Q: The target is a response regulator receiver protein from Desulfovibrionaceae.

Target sequence: MRILVVDDEQMVRENLVDYLEDEGLDVISVGSAEEALKLMKTEKADIAIVDMRLPVMHGNDLIIHLKAQHPDMDFIIHTGSVDYAVPPDVKAYGISSDNVLLKPVADMDLFIQKIRTLFGNKYDI

Starting binder: SEEEEERIRRRAERRRERYNLLNSLIWIYYKSGGDSEIGERAYAMIMEIKEEIRREAEADAEDLAQ

Predicted structure:
């Protein structure tokens, strides 16, 4: 299982990557939506953790682009916007408020719990 | 031994708790704008905790290699 982390705030990105790697996950990360799209032309990831406030391209648009290229990818939305609502075109991919973790995440294990739920659902019969 | 395995588990749990503390401090840093006294102190604490995590990870790796 490989996790993609997209967050333009270096320390947020680095702490999340370090935590997930310490938990034994394979992690790749980028600081922008454009870098994510370029990277994912040649790489695979099972779950993307996406910050909504990215420069140039909003995280909603990134999710739409990534889902079009990688239909089996799941998403965790990582946002500081307490009033964030998943828009209809993102909901159409089965992404809901259950996919959202609000910054700051008080217990980093919530990322692991969310990842396990998403990954386990893929393999449930 | 069970005692050695328990020590390793406690160190791993402390590292995870430190990631939680780091996450809170990083939030404070960005909310403060970084240039404030609060932001500067949060940054210093972040760097100290990251170094502690690195040192503990190296110690754990050395223990497992032996």
């Amino acid at each position: 299982m490989r996790i993609l982390v997209v967050d333009d705030e270096q320390m947020v990105r680095e702490n999340l990557v370090d935590y997930l790697e310490d938990e034994g996950l394979d992690v790749i990360s980028v600081g922008s939506a454009e870098e994510a799209l370029k990277l994912m032309k040649t790489e695979k990831a099972d779950i993307a953790i996406v910050d909504m406030r990215l420069p140039v391209m909003h995280g909603n648009d990134l999710i739409i682009h990534l889902k079009a290229q990688h239909p089996d990818m799941d998403f965790i939305i990582h946002t500081g916007s307490v009033d964030y609502a998943v828009p209809p075109d993102v909901k159409a991919y089965g992404i809901s408020s259950d996919n959202v973790l609000l910054k700051p995440v008080a217990d980093m294990d919530l990322f692991i719990q969310k990842i396990r739920t998403l990954f386990g659902n893929k393999y449930d019969i | 031994s069970e005692e050695e395995e328990e020590r390793i588990r406690r160190r791993a749990e402390r590292r995870r708790e430190r990631y939680n503390l780091l996450n809170s401090l990083i939030w404070i840093y960005y909310k403060s704008g970084g240039d404030s006294e609060i932001g500067e102190r949060a940054y210093a604490m972040i760097m100290e905790i990251k170094e502690e995590i690195r040192r503990e990870a190296e110690a754990d790796a050395e223990d497992l290699a032996q």

A: All structures and changes in binding described here are predictions, not measurements.

Q: What does I26L/Y30V, in the binder's first helix, do?

A: Predicted affinity decreases. L26 keeps the isoleucine's contacts with target M11, V12 and N15. Binder Y30, however, lies against target E9, M11 and V12 and hydrogen-bonds to the backbone of Q10 and M11, while valine retains only E9. Losing the tyrosine's reach and hydroxyl is the likelier cause, though neither replacement is isolated.

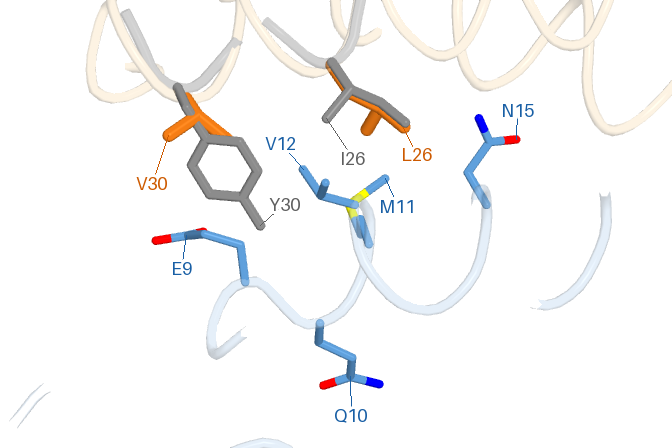
I26L/Y30V near target E9 to V12 and N15, with old side chains gray, new ones orange and target residues blue. Throughout, dashed lines are the polar contacts of just the one model drawn; the text counts only contacts that most of the models share.

Q: How about N23L/Y30K, on the same helix?

A: Predicted affinity is lower than for the starting binder, which remains the incumbent. Leucine touches target V105 but cannot make the asparagine's hydrogen bond to its backbone. K30 forms a salt bridge with target E9, giving up the tyrosine's backbone bonds, and binder I26 and W27 also lose contacts. The new charge pair apparently cannot cover these losses.

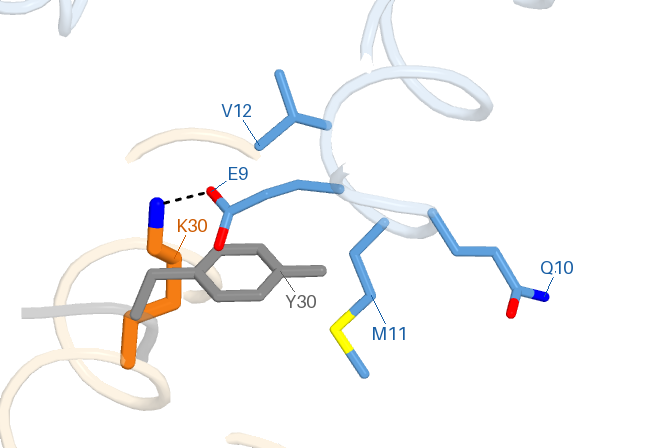
Y30K with target E9, Q10, M11 and V12.

Q: And N20D/Y29E, which adds acidic groups to the first helix?

A: Predicted affinity decreases sharply. In the incumbent, N20 rests against target D107 and bonds to the backbone of M108, while Y29 touches target M11. The mutant cannot be placed reliably, so its contacts are unknown. Repulsion from D107 and a charge beside the nonpolar M11 are both plausible costs.

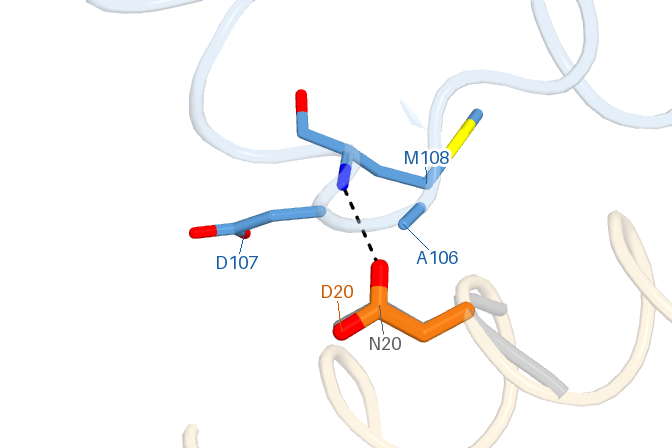
N20D beside target A106, D107 and M108.

Q: What happens with R16P/L22S?

A: This mutant has lower predicted affinity. Binder R16 only grazes target Y19, and proline is similarly peripheral. S22 replaces the leucine's packing against target N15 with a hydrogen bond, and binder Y19 gains one to target D22. These contacts do not explain the decrease; proline may strain the first helix, since it lacks a backbone NH.

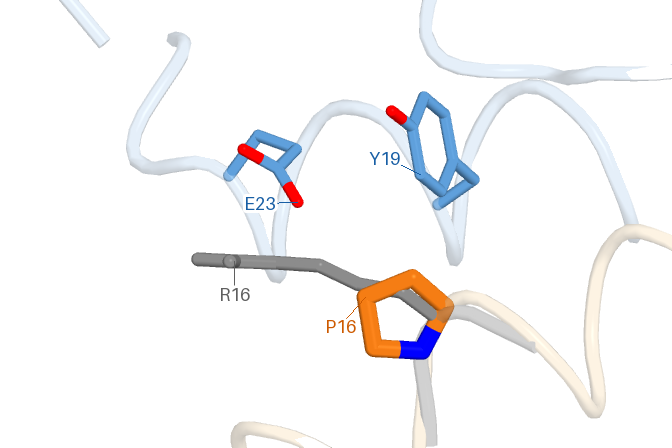
R16P with target Y19 and E23.

Q: How does Y19R/Y30K fare?

A: Predicted affinity is far lower. Binder Y19 normally lies across target D18, Y19 and D22, with a backbone hydrogen bond to N15, while binder Y30 holds the region around target M11. No dependable bound arrangement emerges for the mutant. Flexible, charged chains seem poor substitutes for these first-helix rings, even near acidic target residues.

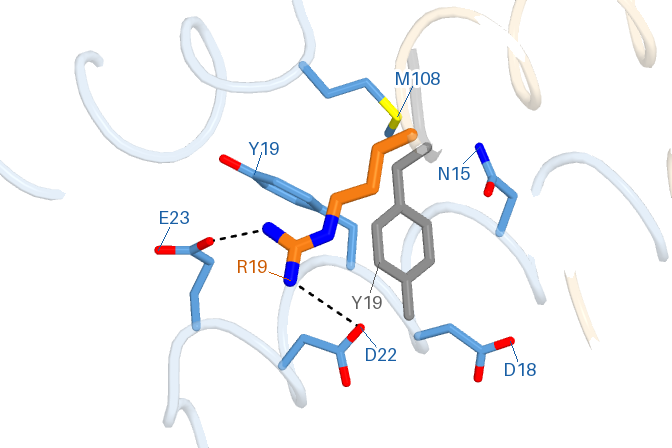
Y19R among target N15, D18, Y19, D22, E23 and M108.

Q: What about the adjacent replacements I26Y/W27E?

A: There is a large decrease in predicted affinity. From the first helix, I26 fits against target M11, V12 and N15, and W27 covers target loop residues G80, K103 and P104. The mutant's placement is too uncertain to assign contacts. Tyrosine may crowd the first site, and glutamate may offer too little nonpolar surface for the second.

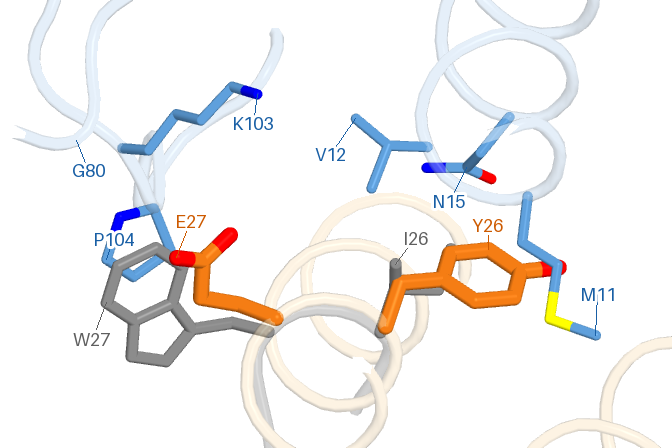
I26Y/W27E with target M11, V12, N15, G80, K103 and P104.

Q: And W27Y alone?

A: Predicted affinity is about the same, so the incumbent stays. Tyrosine keeps target K103 and P104 but loses G80, and binder R16 settles against target Y19. A smaller aromatic ring appears sufficient for this loop surface.

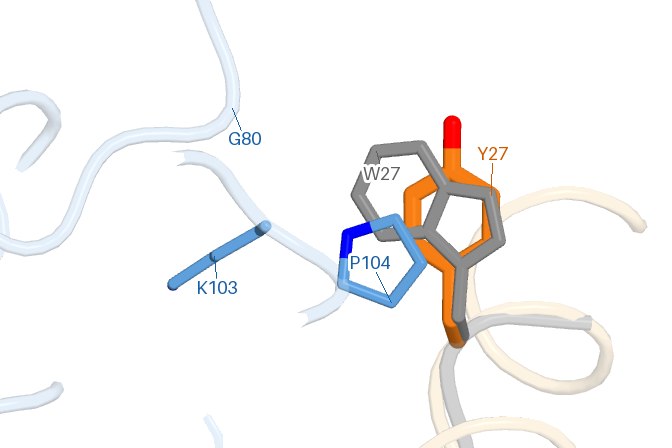
W27Y beside target G80, K103 and P104.

Q: What does N23W do?

A: It lowers predicted affinity. Tryptophan preserves the asparagine's bond to the target V105 backbone and its contact with M108, and also reaches V12, N15, H78 and F111. Yet binder W27 loses target G80, and binder Y30 loses its bond to target Q10. The bulky ring may gain its contacts by disturbing the rest of the first helix.

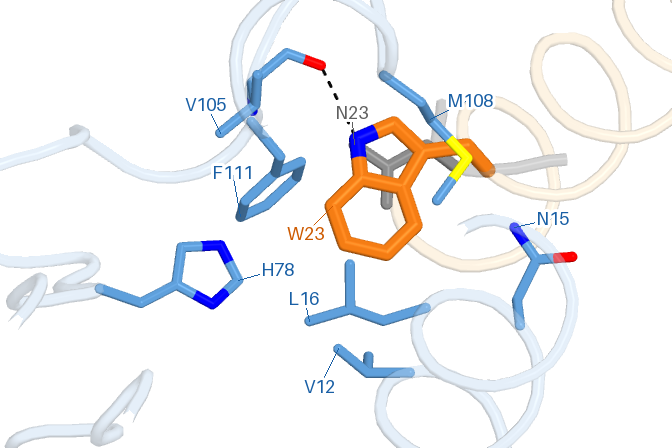
N23W among target V12, N15, H78, V105, M108 and F111.

Q: How does Y29F compare?

A: Predicted affinity is essentially unchanged, and the incumbent keeps Y29. Either ring leans on target M11 from the first helix, suggesting that the hydroxyl contributes little.

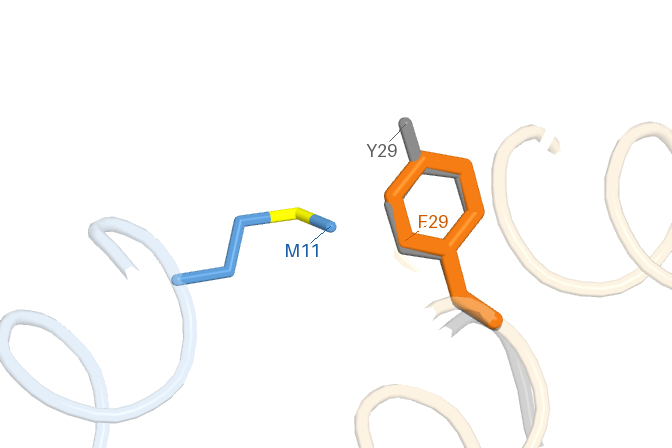
Y29F next to target M11.

Q: What about R15K/I46V, with one replacement in each helix?

A: Predicted affinity holds roughly level, and neither is carried forward. Lysine preserves the arginine's salt bridge to target D22, while the shorter valine largely withdraws from target M11. Binder Y19 gains a hydrogen bond to target D22, and binder K50 a salt bridge to target D18, so small gains and losses may cancel.

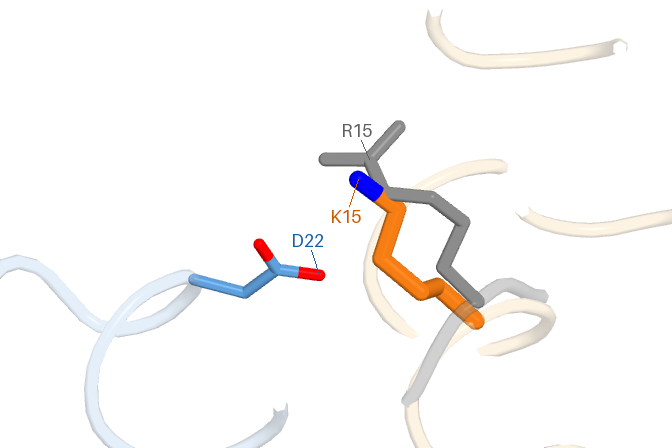
R15K next to target D22.

Q: And L22A, in the first helix?

A: Predicted affinity increases, making this the incumbent. Leucine presses against target N15, whereas alanine only brushes it. Binder R16 now pairs with target D107 and touches D109, and binder Y19 bonds to target D22, although binder R15 loses its salt bridge there. A small nonpolar side chain may let the helix seat more comfortably.

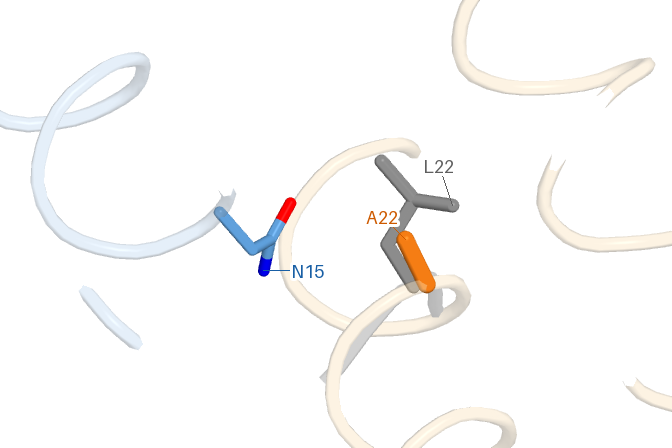
L22A beside target N15.

Q: What does E4I/K50W do on that background?

A: Predicted affinity is higher, and both replacements join the incumbent. Position 4, early in the first helix, makes no lasting target contact either way. In the second helix, K50's salt bridge to target D18 gives way to a tryptophan that lies against M11, E14 and N15 and hydrogen-bonds to N15. Binder R15 regains its bridge, while the contacts just gained by binder R16 and Y19 disappear. The broad ring and its NH probably explain the increase, but no mutant separates the pair.

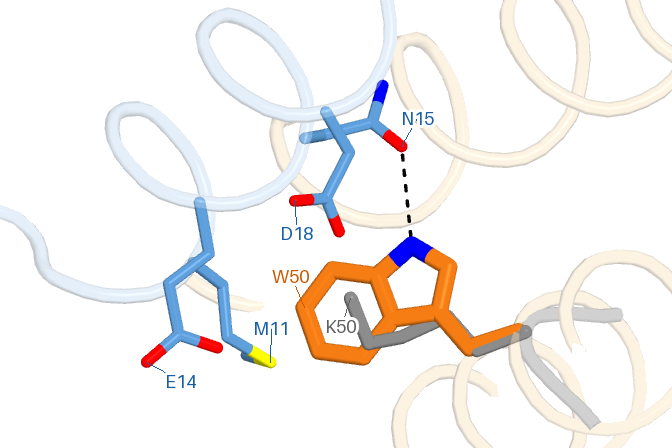
K50W with target M11, E14, N15 and D18.

Q: How about E56S/A57L, farther along the second helix?

A: Predicted affinity increases greatly, and this mutant becomes the incumbent. Neither original residue steadily touches the target, nor does S56, and L57 only skims target D22. Binder Y19 recovers its hydrogen bond to that aspartate, but the contacts do not account for so large a change, and neither replacement can take sole credit.

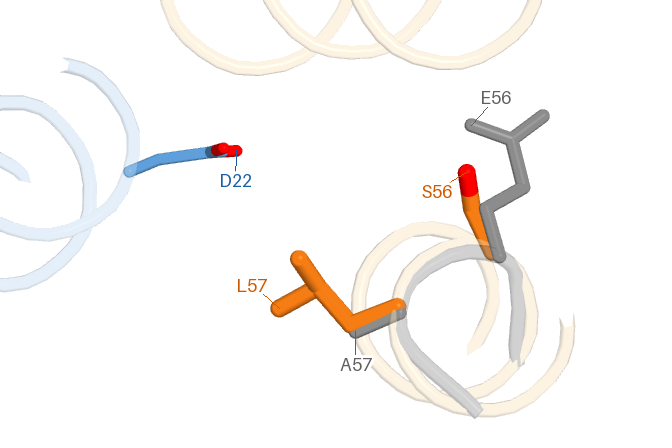
E56S/A57L with target D22.

Q: What does Y29F do in this incumbent?

A: Predicted affinity again shows no clear change, so Y29 stays. Phenylalanine meets target M11 as tyrosine does, consistent with the ring being the useful part.

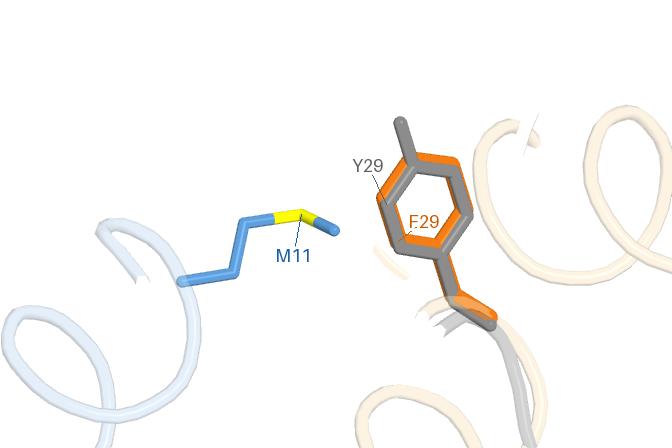
Y29F alongside target M11.

Q: And R15Y/Y43F?

A: Predicted affinity is much lower. In the first helix, Y15 still touches target D22 but cannot form the arginine's salt bridge. In the second, F43 keeps the tyrosine's contact with target M11. Binder N20 also gains a hydrogen bond to target D107. The lost charge is a possible cause, but L22A raises predicted affinity while losing that bridge, so a cost from Y43F cannot be excluded.

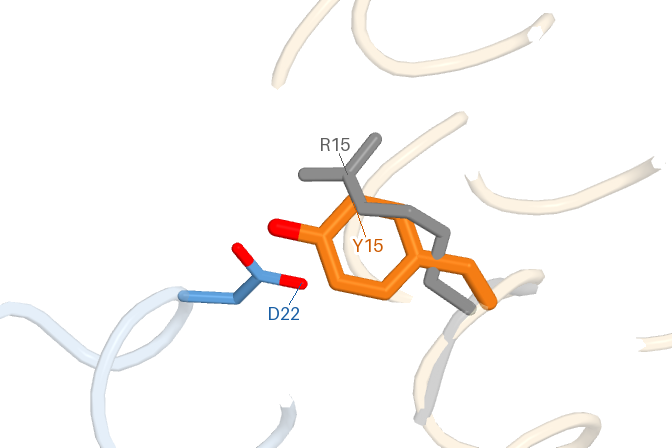
R15Y beside target D22.

Q: What comes of A22T/N23I, in the first helix?

A: Predicted affinity decreases steeply. Threonine hydrogen-bonds to target N15, which alanine hardly reaches. Isoleucine touches target P104 and M108 but forfeits the asparagine's bond to the V105 backbone. Binder W27 loses target G80 and binder W50 loses target E14, although binder N20 gains a bond to target D107. The missing backbone bond may matter, as may two adjacent beta-branched residues, which tend to suit a helix less well than alanine.

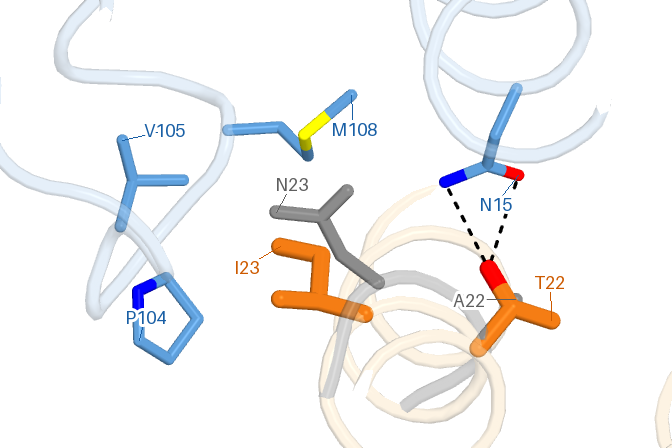
A22T/N23I with target N15, P104, V105 and M108.

Q: Which design is best overall?

A: The incumbent carrying E4I/L22A/K50W/E56S/A57L, whose predicted affinity is far higher than the starting binder's.

Its sequence: SEEIEERIRRRAERRRERYNLANSLIWIYYKSGGDSEIGERAYAMIMEIWEEIRRSLEADAEDLAQ

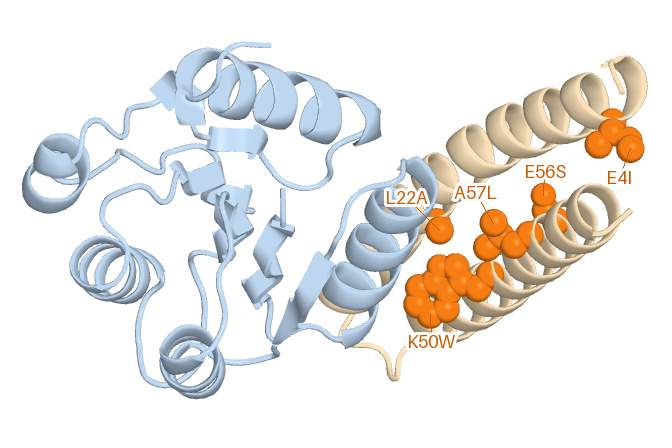
The whole final complex, with the target pale blue, the binder pale orange and side chains that differ from the start as orange spheres.

Q: What does this target want from a binder?

A: The predictions favor nonpolar and aromatic side chains around target M11, supplied by binder I26, Y29, Y30, Y43, I46 and W50, with Y30 and W50 adding hydrogen bonds. Phenylalanine serves as well at position 29. Along the target's loops, they favor an aromatic ring at binder 27 and asparagines at 20 and 23, which bond to the backbone of target M108 and V105. Near target D22, they favor tyrosine at binder 19 and a positive side chain at 15, with binder R16 pairing with target E23. Alanine suits binder 22, and S56 with L57 is favored as a pair, for unclear reasons.

The predictions argue against bulk at binder 23 and, from paired replacements only, against proline within the first helix, an acid facing target D107, and charged residues in place of the interface rings.